Editing a nanobody against a BrnT family toxin

Our target was a BrnT family toxin, with this sequence: MFEWDEEKNRSNIRKHGVGFQTAIRIFEGAVLSWVDERAAYGETRYHSIGQIEGIVFLAVIHTDRAGRTRIISARPANRRERKRYDEEIRKRTEP

Our starting binder was this nanobody: QVQLVESGGGLVQSGDSLRLSCTASGRSIIDLGMGWYRQAPGKRRELVADILGSSVTLYADSVKGRFTISRDNTKDTVYLQMNSLKPEDTAVYYCNADEEETDDEYWGKGTQVTVSS

Predicted starting complex, target first:
């Protein structure tokens, strides 16, 4: 169950070329996630790396609100994030 | 433009500890992925430790349990705490960073660590 601020979604599309409806698709597969501790947000935020259709890697910032996943921002994943995702997923699928 | 400066290297005895520091100048490290690599004479450069955010770490098998990577965004510094050093840890240690949004990559000049038996 996903939600977002539509004005933030429009801003995210202008800045990164990524819409939140597209971004939520990373949660259909494996994700690499960690808590975003860069600031005191008044809520727990998560940084998640995932891929869509095995081709596009996205980095998504999100939080939990009453059992829903609220999307805060999304962008293309960078090289370090993609490499780390590949290594973590490979480790999970190795004997 | 980001410049990375490593410090803390030196000559130590087997079993000693060292703490390497890498300080960024030109901008904050809050939006940088950070890591440490090393290159011993006659060998390829290898990943030692990597950190995403403040808590997602990866270590080379040869250093797990002995080395710890951490970052202090208020000082624009990433650290490598190296405990129980061995002669095989002798290498030039390089700080590496990349920008989250532009994927620009930066390398420091390196700092020598020499561990005598």
């Amino acid at each position: 169950m996903f939600e977002w601020d539509e004005e933030k979604n429009r801003s995210n599309i202008r800045k990164h070329g990524v819409g939140f409806q597209t971004a939520i698709r990373i949660f259909e597969g494996a994700v690499l996630s960690w808590v975003d501790e860069r600031a005191a947000y008044g809520e727990t935020r998560y940084h998640s790396i995932g891929q869509i259709e095995g081709i596009v890697f996205l980095a998504v910032i999100h939080t939990d609100r009453a059992g829903r996943t609220r999307i805060i921002s999304a962008r293309p994943a960078n090289r370090r994030e993609r490499k780390r995702y590949d290594e973590e997923i490979r480790k999970r699928t190795e004997p | 433009q980001v410049q990375l400066v490593e410090s803390g290297g030196g000559l130590v005895q087997s079993g000693d500890s060292l703490r390497l520091s890498c300080t960024a100048s030109g901008r904050s490290i809050i939006d940088l992925g950070m890591g440490w690599y090393r290159q011993a004479p006659g060998k390829r450069r290898e990943l030692v430790a990597d950190i995403l955010g403040s808590s997602v770490t990866l270590y080379a098998d040869s250093v797990k349990g002995r080395f710890t990577i951490s970052r202090d965004n208020t000082k624009d510094t990433v650290y490598l705490q190296m405990n129980s050093l061995k002669p095989e840890d002798t290498a030039v240690y390089y700080c590496n960073a990349d920008e989250e949004e532009t994927d620009d990559e930066y390398w420091g000049k390196g700092t020598q660590v020499t561990v005598s038996s």

Residues are numbered sequentially along each chain, not by an antibody scheme. Every structure and binding effect here came from computation, so take them as plausible estimates rather than measurements.

The site was rich in arginine. It included the target's helical R79, R80, E81, R82 and R84, its strand residues W34 and R75, and its loop residues E37, R38 and N78. The nanobody's CDR1 met R38, CDR2 lay against W34, R80 and R84, and an acidic CDR3 reached R38, R75 and the stretch from N78 to R82. The starting design served as the current lead, and each round was compared with the lead of the moment.

1. We began with G33W in CDR1, where the glycine only grazed the target's R80. The predicted effect was negative. The variant had no reliable binding pose, and so no new contacts to inspect. Glycine has no side chain, and tryptophan may simply have been too large for the space beside that arginine.

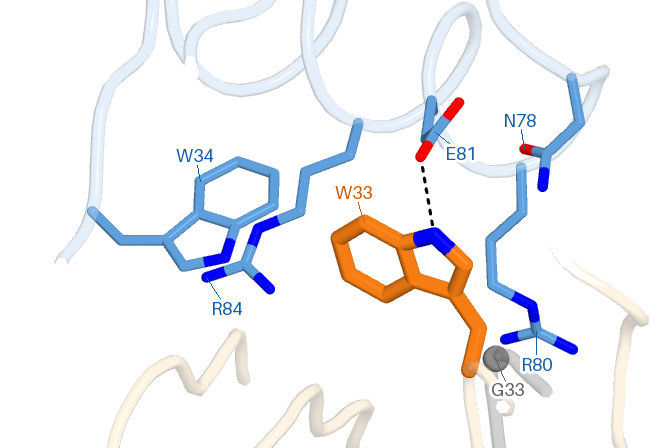
G33W near the target's W34, N78, R80, E81 and R84, with the old side chain in gray, the new one in orange and target residues in blue. The close-ups each come from a single predicted structure, whose polar contacts are dashed; only those that persist from model to model count as bonds in the text.

2. Next came L58K in CDR2, replacing a leucine that rested against the target's R84. This edit was expected to hurt, and the complex could not be modelled with confidence. A long, positively charged side chain was plausibly a poor neighbour for an arginine.

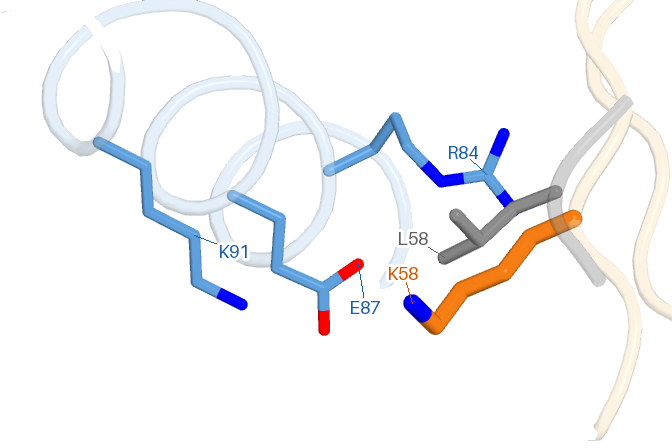
L58K with the target's R84, E87 and K91.

3. In CDR3, N96S shortened an asparagine that hydrogen-bonded to the target's R80. The variant was expected to be a weaker binder and had no dependable pose. Serine can also accept a hydrogen bond, but it may have been too short to reach the arginine.

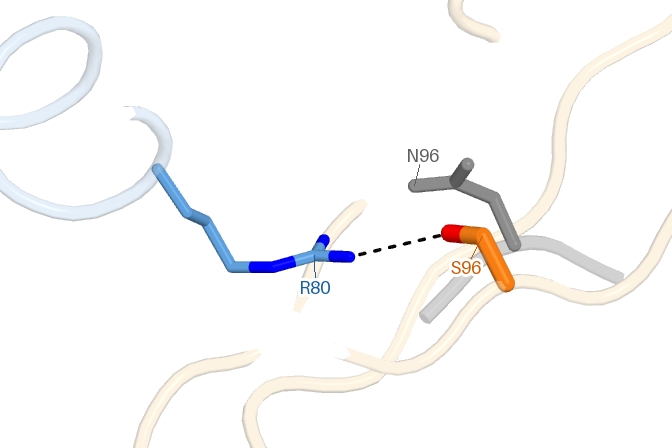
N96S beside the target's R80.

4. This round paired M34E + N96W. The binder's M34, in CDR1, had only a glancing contact with the target's R80, while N96 hydrogen-bonded to it. The predicted effect was negative, again without a trustworthy pose. Tryptophan lacks the amide oxygen of asparagine, and glutamate put a charge at a position that usually faces the nanobody's core. Either could have been responsible.

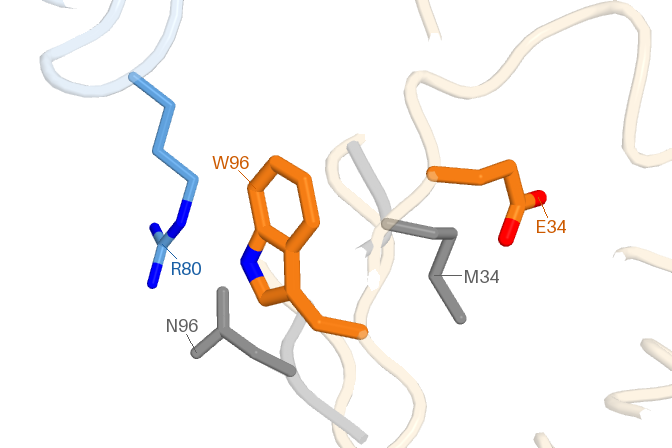
M34E + N96W with the target's R80.

5. Then came L58S + E100L. The CDR2 leucine lay against the target's R84. The CDR3 glutamate formed salt bridges with the target's R38 and R75 and a backbone hydrogen bond to N78, and it sat near the like-charged E81. The pair was expected to help and became the current lead. S58 kept the contact with R84 and hydrogen-bonded to the target's E87, while L100 leaned on E81 and made a backbone hydrogen bond to R75. Elsewhere in the binder, D50 gained a salt bridge to R84, V56 a backbone hydrogen bond to R84, and L52 a contact with E81. Relief of charge repulsion may have outweighed the lost salt bridges, or the smaller serine may have let CDR2 settle. Neither edit could take the credit alone.

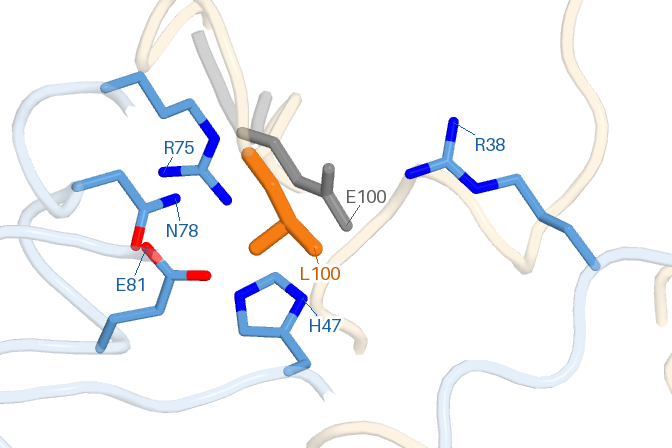
E100L among the target's R38, H47, R75, N78 and E81.

6. With L52F we enlarged a CDR2 leucine that nestled among the target's W34, R80, E81 and R84. A much weaker binder was expected, and no convincing pose emerged. An aromatic ring can stack against tryptophan or arginine, but with four neighbours around it, this one probably lacked the room.

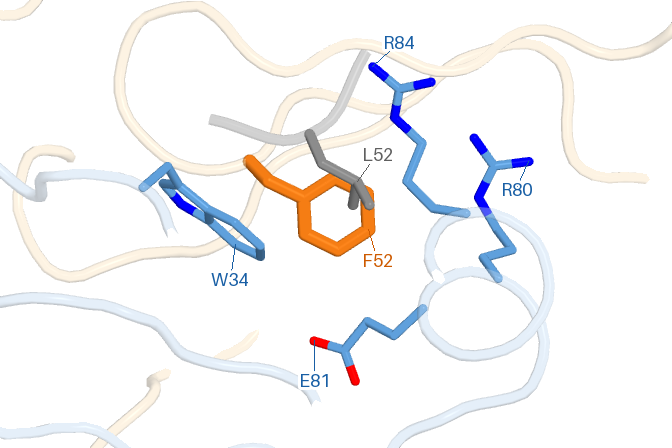
L52F among the target's W34, R80, E81 and R84.

7. The next pair was L32F + L100D. The binder's L32, in CDR1, had no consistent contact with the target, while L100 touched E81 and hydrogen-bonded through its backbone to R75. The predicted effect was strongly negative, and the pose was uncertain. Aspartate would have brought negative charge back beside E81, though the bulkier phenylalanine might equally have distorted CDR1.

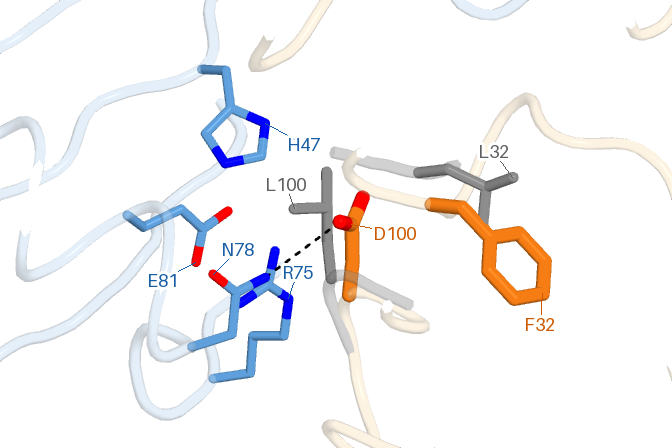
L32F + L100D with the target's H47, R75, N78 and E81.

8. D98N removed the charge from a CDR3 aspartate that hydrogen-bonded to the target's N78 and lay against R80, forming a salt bridge with it. The edit was expected to hurt. N98 made only a hydrogen bond to R80, and the binder's L100 lost its contact with E81 while gaining a backbone hydrogen bond to N78. Since asparagine is nearly the same shape as aspartate, the charge was probably what mattered.

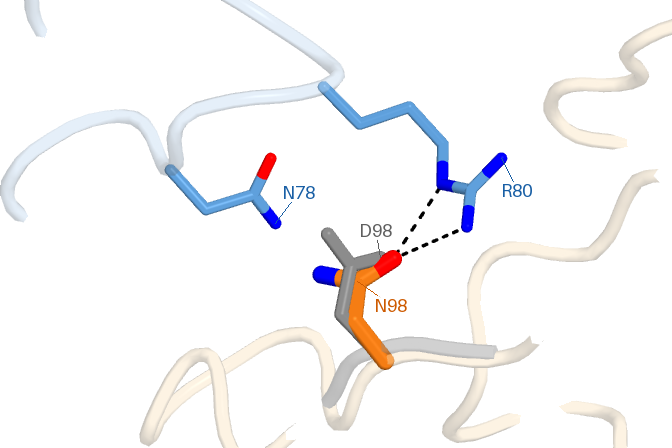
D98N with the target's N78 and R80.

9. Further along CDR3, E105D trimmed one carbon from a glutamate that just brushed the target's R79. It was expected to hurt badly, and it left no reliable pose. So faint a contact did not explain so large an effect.

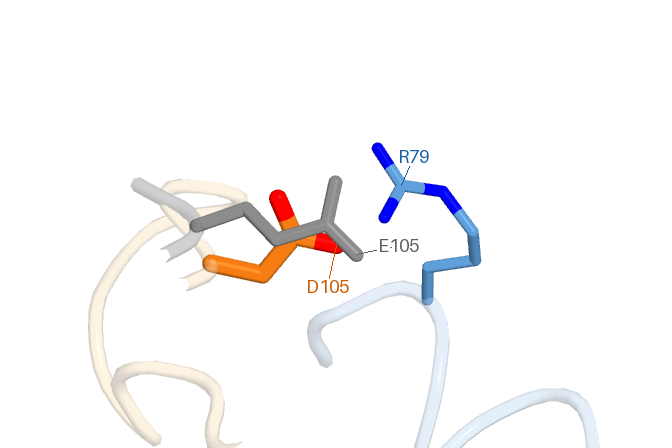
E105D near the target's R79.

10. Back in CDR1, I30L changed an isoleucine that sat against the target's E37 and R38. The predicted effect was positive, and this became the current lead, carrying L58S + E100L with it. L30 kept both contacts and added a backbone hydrogen bond to R38. The binder's G33 gained a backbone hydrogen bond to R80, although V56 lost its own to R84. Leucine branches farther from the backbone than isoleucine does, which may have let CDR1 lie more comfortably against the target.

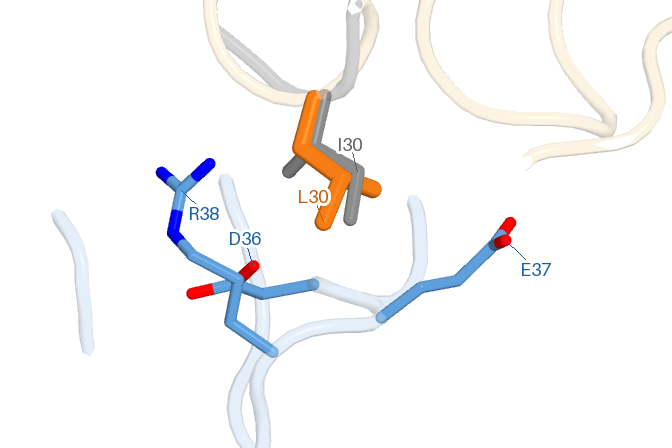
I30L with the target's D36, E37 and R38.

11. We returned to L52F on the new lead, where the leucine still touched the target's W34, R80, E81 and R84. Once more the predicted effect was strongly negative, with no credible pose. The change in CDR1 had apparently made no extra room for a ring.

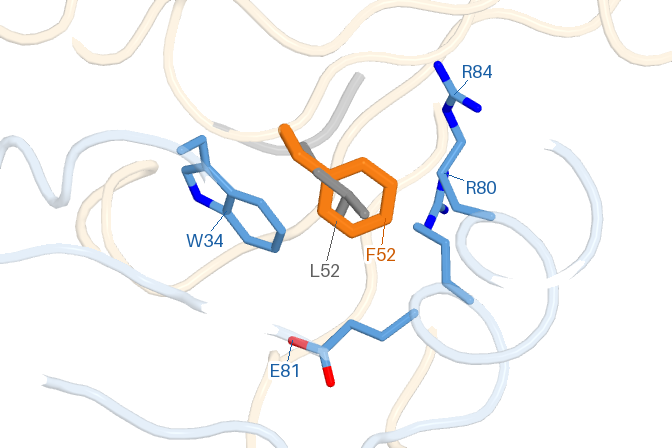
L52F surrounded by the target's W34, R80, E81 and R84.

12. L52I swapped that same leucine, with its four target neighbours, for an isomer. The variant was expected to be a weaker binder. I52 still reached W34, R80, E81 and R84, but the binder's M34 lost a backbone hydrogen bond to R80. With size and hydrophobicity essentially unchanged, the position seemed sensitive to shape as well as bulk.

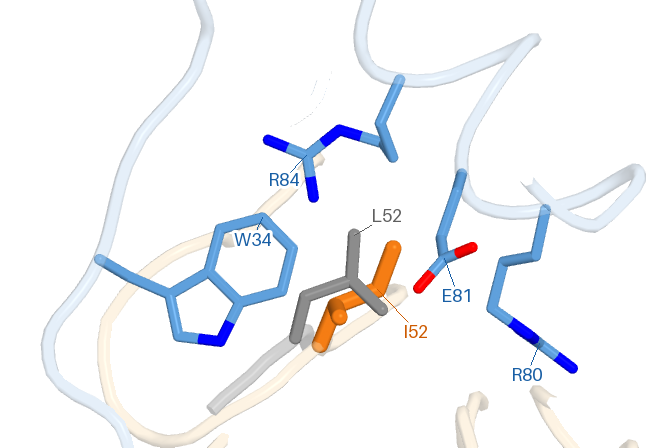
L52I with the target's W34, R80, E81 and R84.

13. This round combined D31Y + E105D. In CDR1, D31 formed a salt bridge with the target's R38, while E105 by now had no lasting target contact. Together they were expected to hurt. Y31 lay against R38 in place of the salt bridge, and D105 stayed clear of the target. The backbone hydrogen bonds from the binder's L30 to R38 and from G33 to R80 both disappeared. That might have loosened CDR1, but this round could not say which edit was responsible.

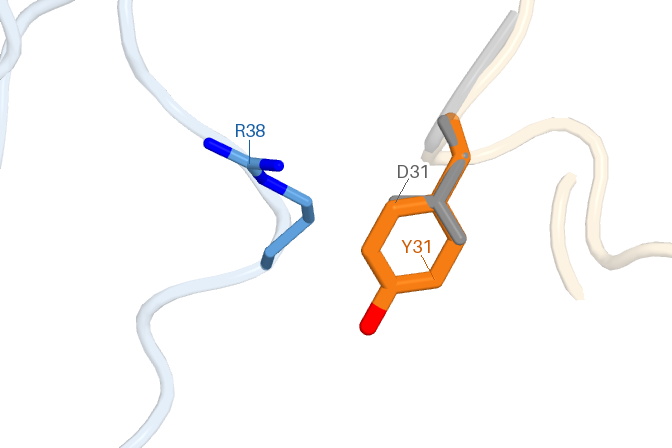
D31Y beside the target's R38.

14. We then took E105D alone, again replacing a glutamate with no regular partner on the target. The result was expected to be a far weaker binder. D105 made no stable contact either, yet the same two CDR1 backbone hydrogen bonds were lost. The effect was presumably indirect, perhaps through the shape of CDR3, since aspartate has different backbone preferences from glutamate.

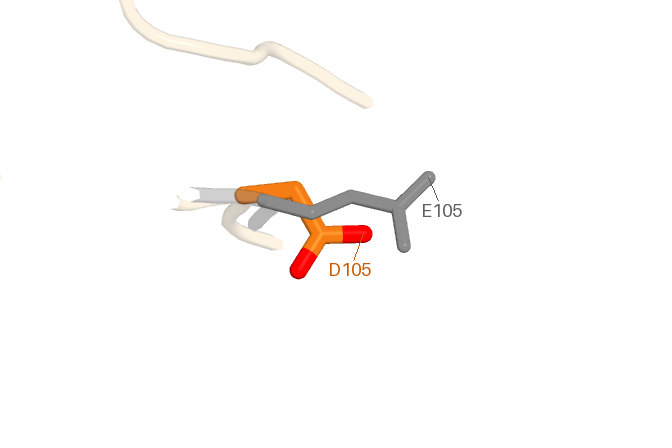
E105D, with no target residue near enough to be drawn.

15. The other half of that pair was D31Y, replacing the aspartate that formed a salt bridge with the target's R38. The predicted effect was about neutral, and the current lead stayed. Y31 rested against R38, while the binder's L30 lost its backbone hydrogen bond to that arginine. Contact between ring and arginine may have made up for what was lost. This pointed to E105D as the harmful edit in round 13, though it did not explain why the pair fared less badly than E105D alone.

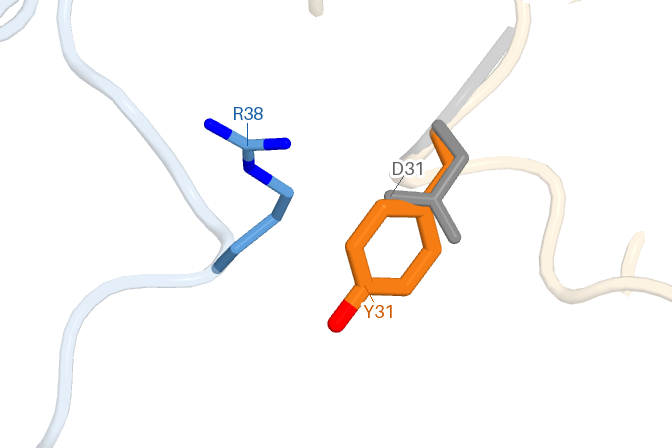
D31Y with the target's R38.

16. L52S put a small polar residue in place of the leucine lying among the target's W34, R80, E81 and R84. It was expected to hurt severely, and no pose could be trusted. Serine probably left that space unfilled. With smaller, larger and differently branched side chains all predicted to be worse, leucine appeared to be a close fit.

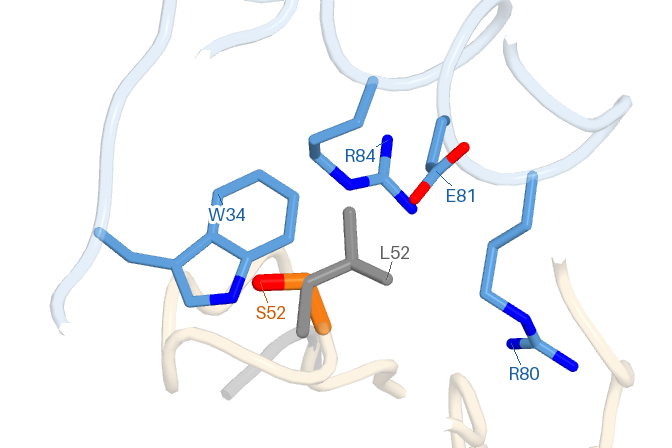
L52S, overlaid on the earlier design's pose, with the target's W34, R80, E81 and R84.

17. In CDR2, S58G removed a serine side chain that touched the target's R84 and hydrogen-bonded to E87. A stronger binder was expected, and the variant became the current lead. G58 only grazed R84, the binder's G33 and M34 lost their backbone hydrogen bonds to R80, and its framework K64 came near the target's like-charged K91. Those contacts did not explain the gain. One possibility, consistent with the lysine and serine results, was that less bulk beside R84 suited the interface.

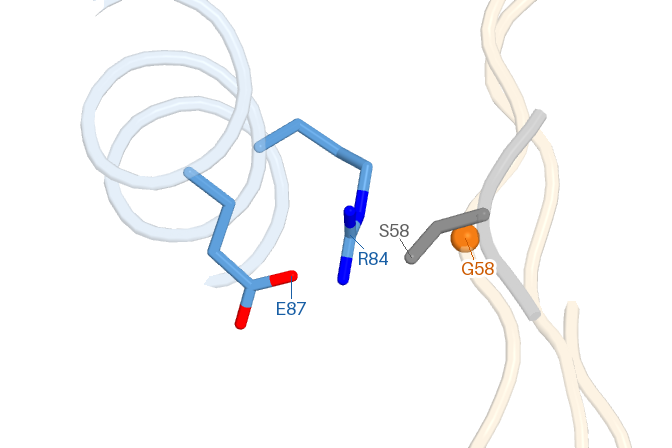
S58G with the target's R84 and E87.

The best design overall differed from the start by I30L + L58G + E100L. It had a confidently modelled interface and was expected to be a much stronger binder.

Its sequence was: QVQLVESGGGLVQSGDSLRLSCTASGRSILDLGMGWYRQAPGKRRELVADILGSSVTGYADSVKGRFTISRDNTKDTVYLQMNSLKPEDTAVYYCNADELETDDEYWGKGTQVTVSS

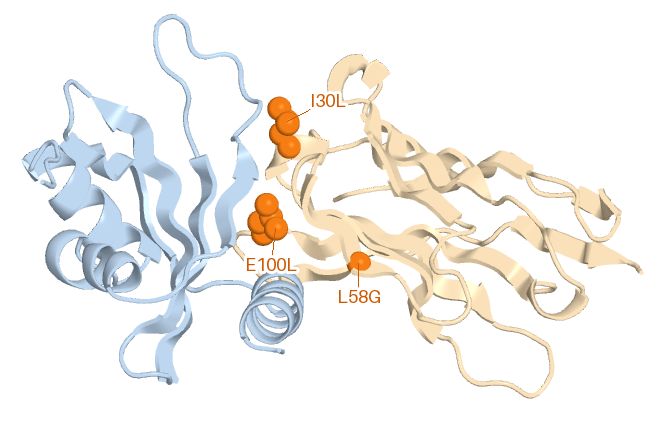
The whole final complex, with the target in pale blue, the binder in pale orange and side chains that differ from the start as orange spheres.

So what did this target want? The predictions favored a polar grip on its R80, supplied by the binder's D50, N96 and D98, with the charge kept at 98 and asparagine kept at 96. They favored leucine at binder position 52, fitted among the target's W34, R80, E81 and R84, and leucine at 30, against E37 and R38. Glycine did best at 58, while 31 accepted either aspartate or tyrosine. Leucine at 100, beside the target's E81, was preferred to an acid, though only ever tested alongside another edit. The binder's S54, V56, E101 and D103 also contacted the target in the final model, but like D50 they were never varied.

The predictions argued against tryptophan at binder position 33, lysine at 58, and phenylalanine, isoleucine or serine at 52. They also argued against shortening E105, even though it hardly met the target. On the whole, they favored acids aimed at the target's R80, well-fitted leucines nearby, and little bulk beside R84 at position 58.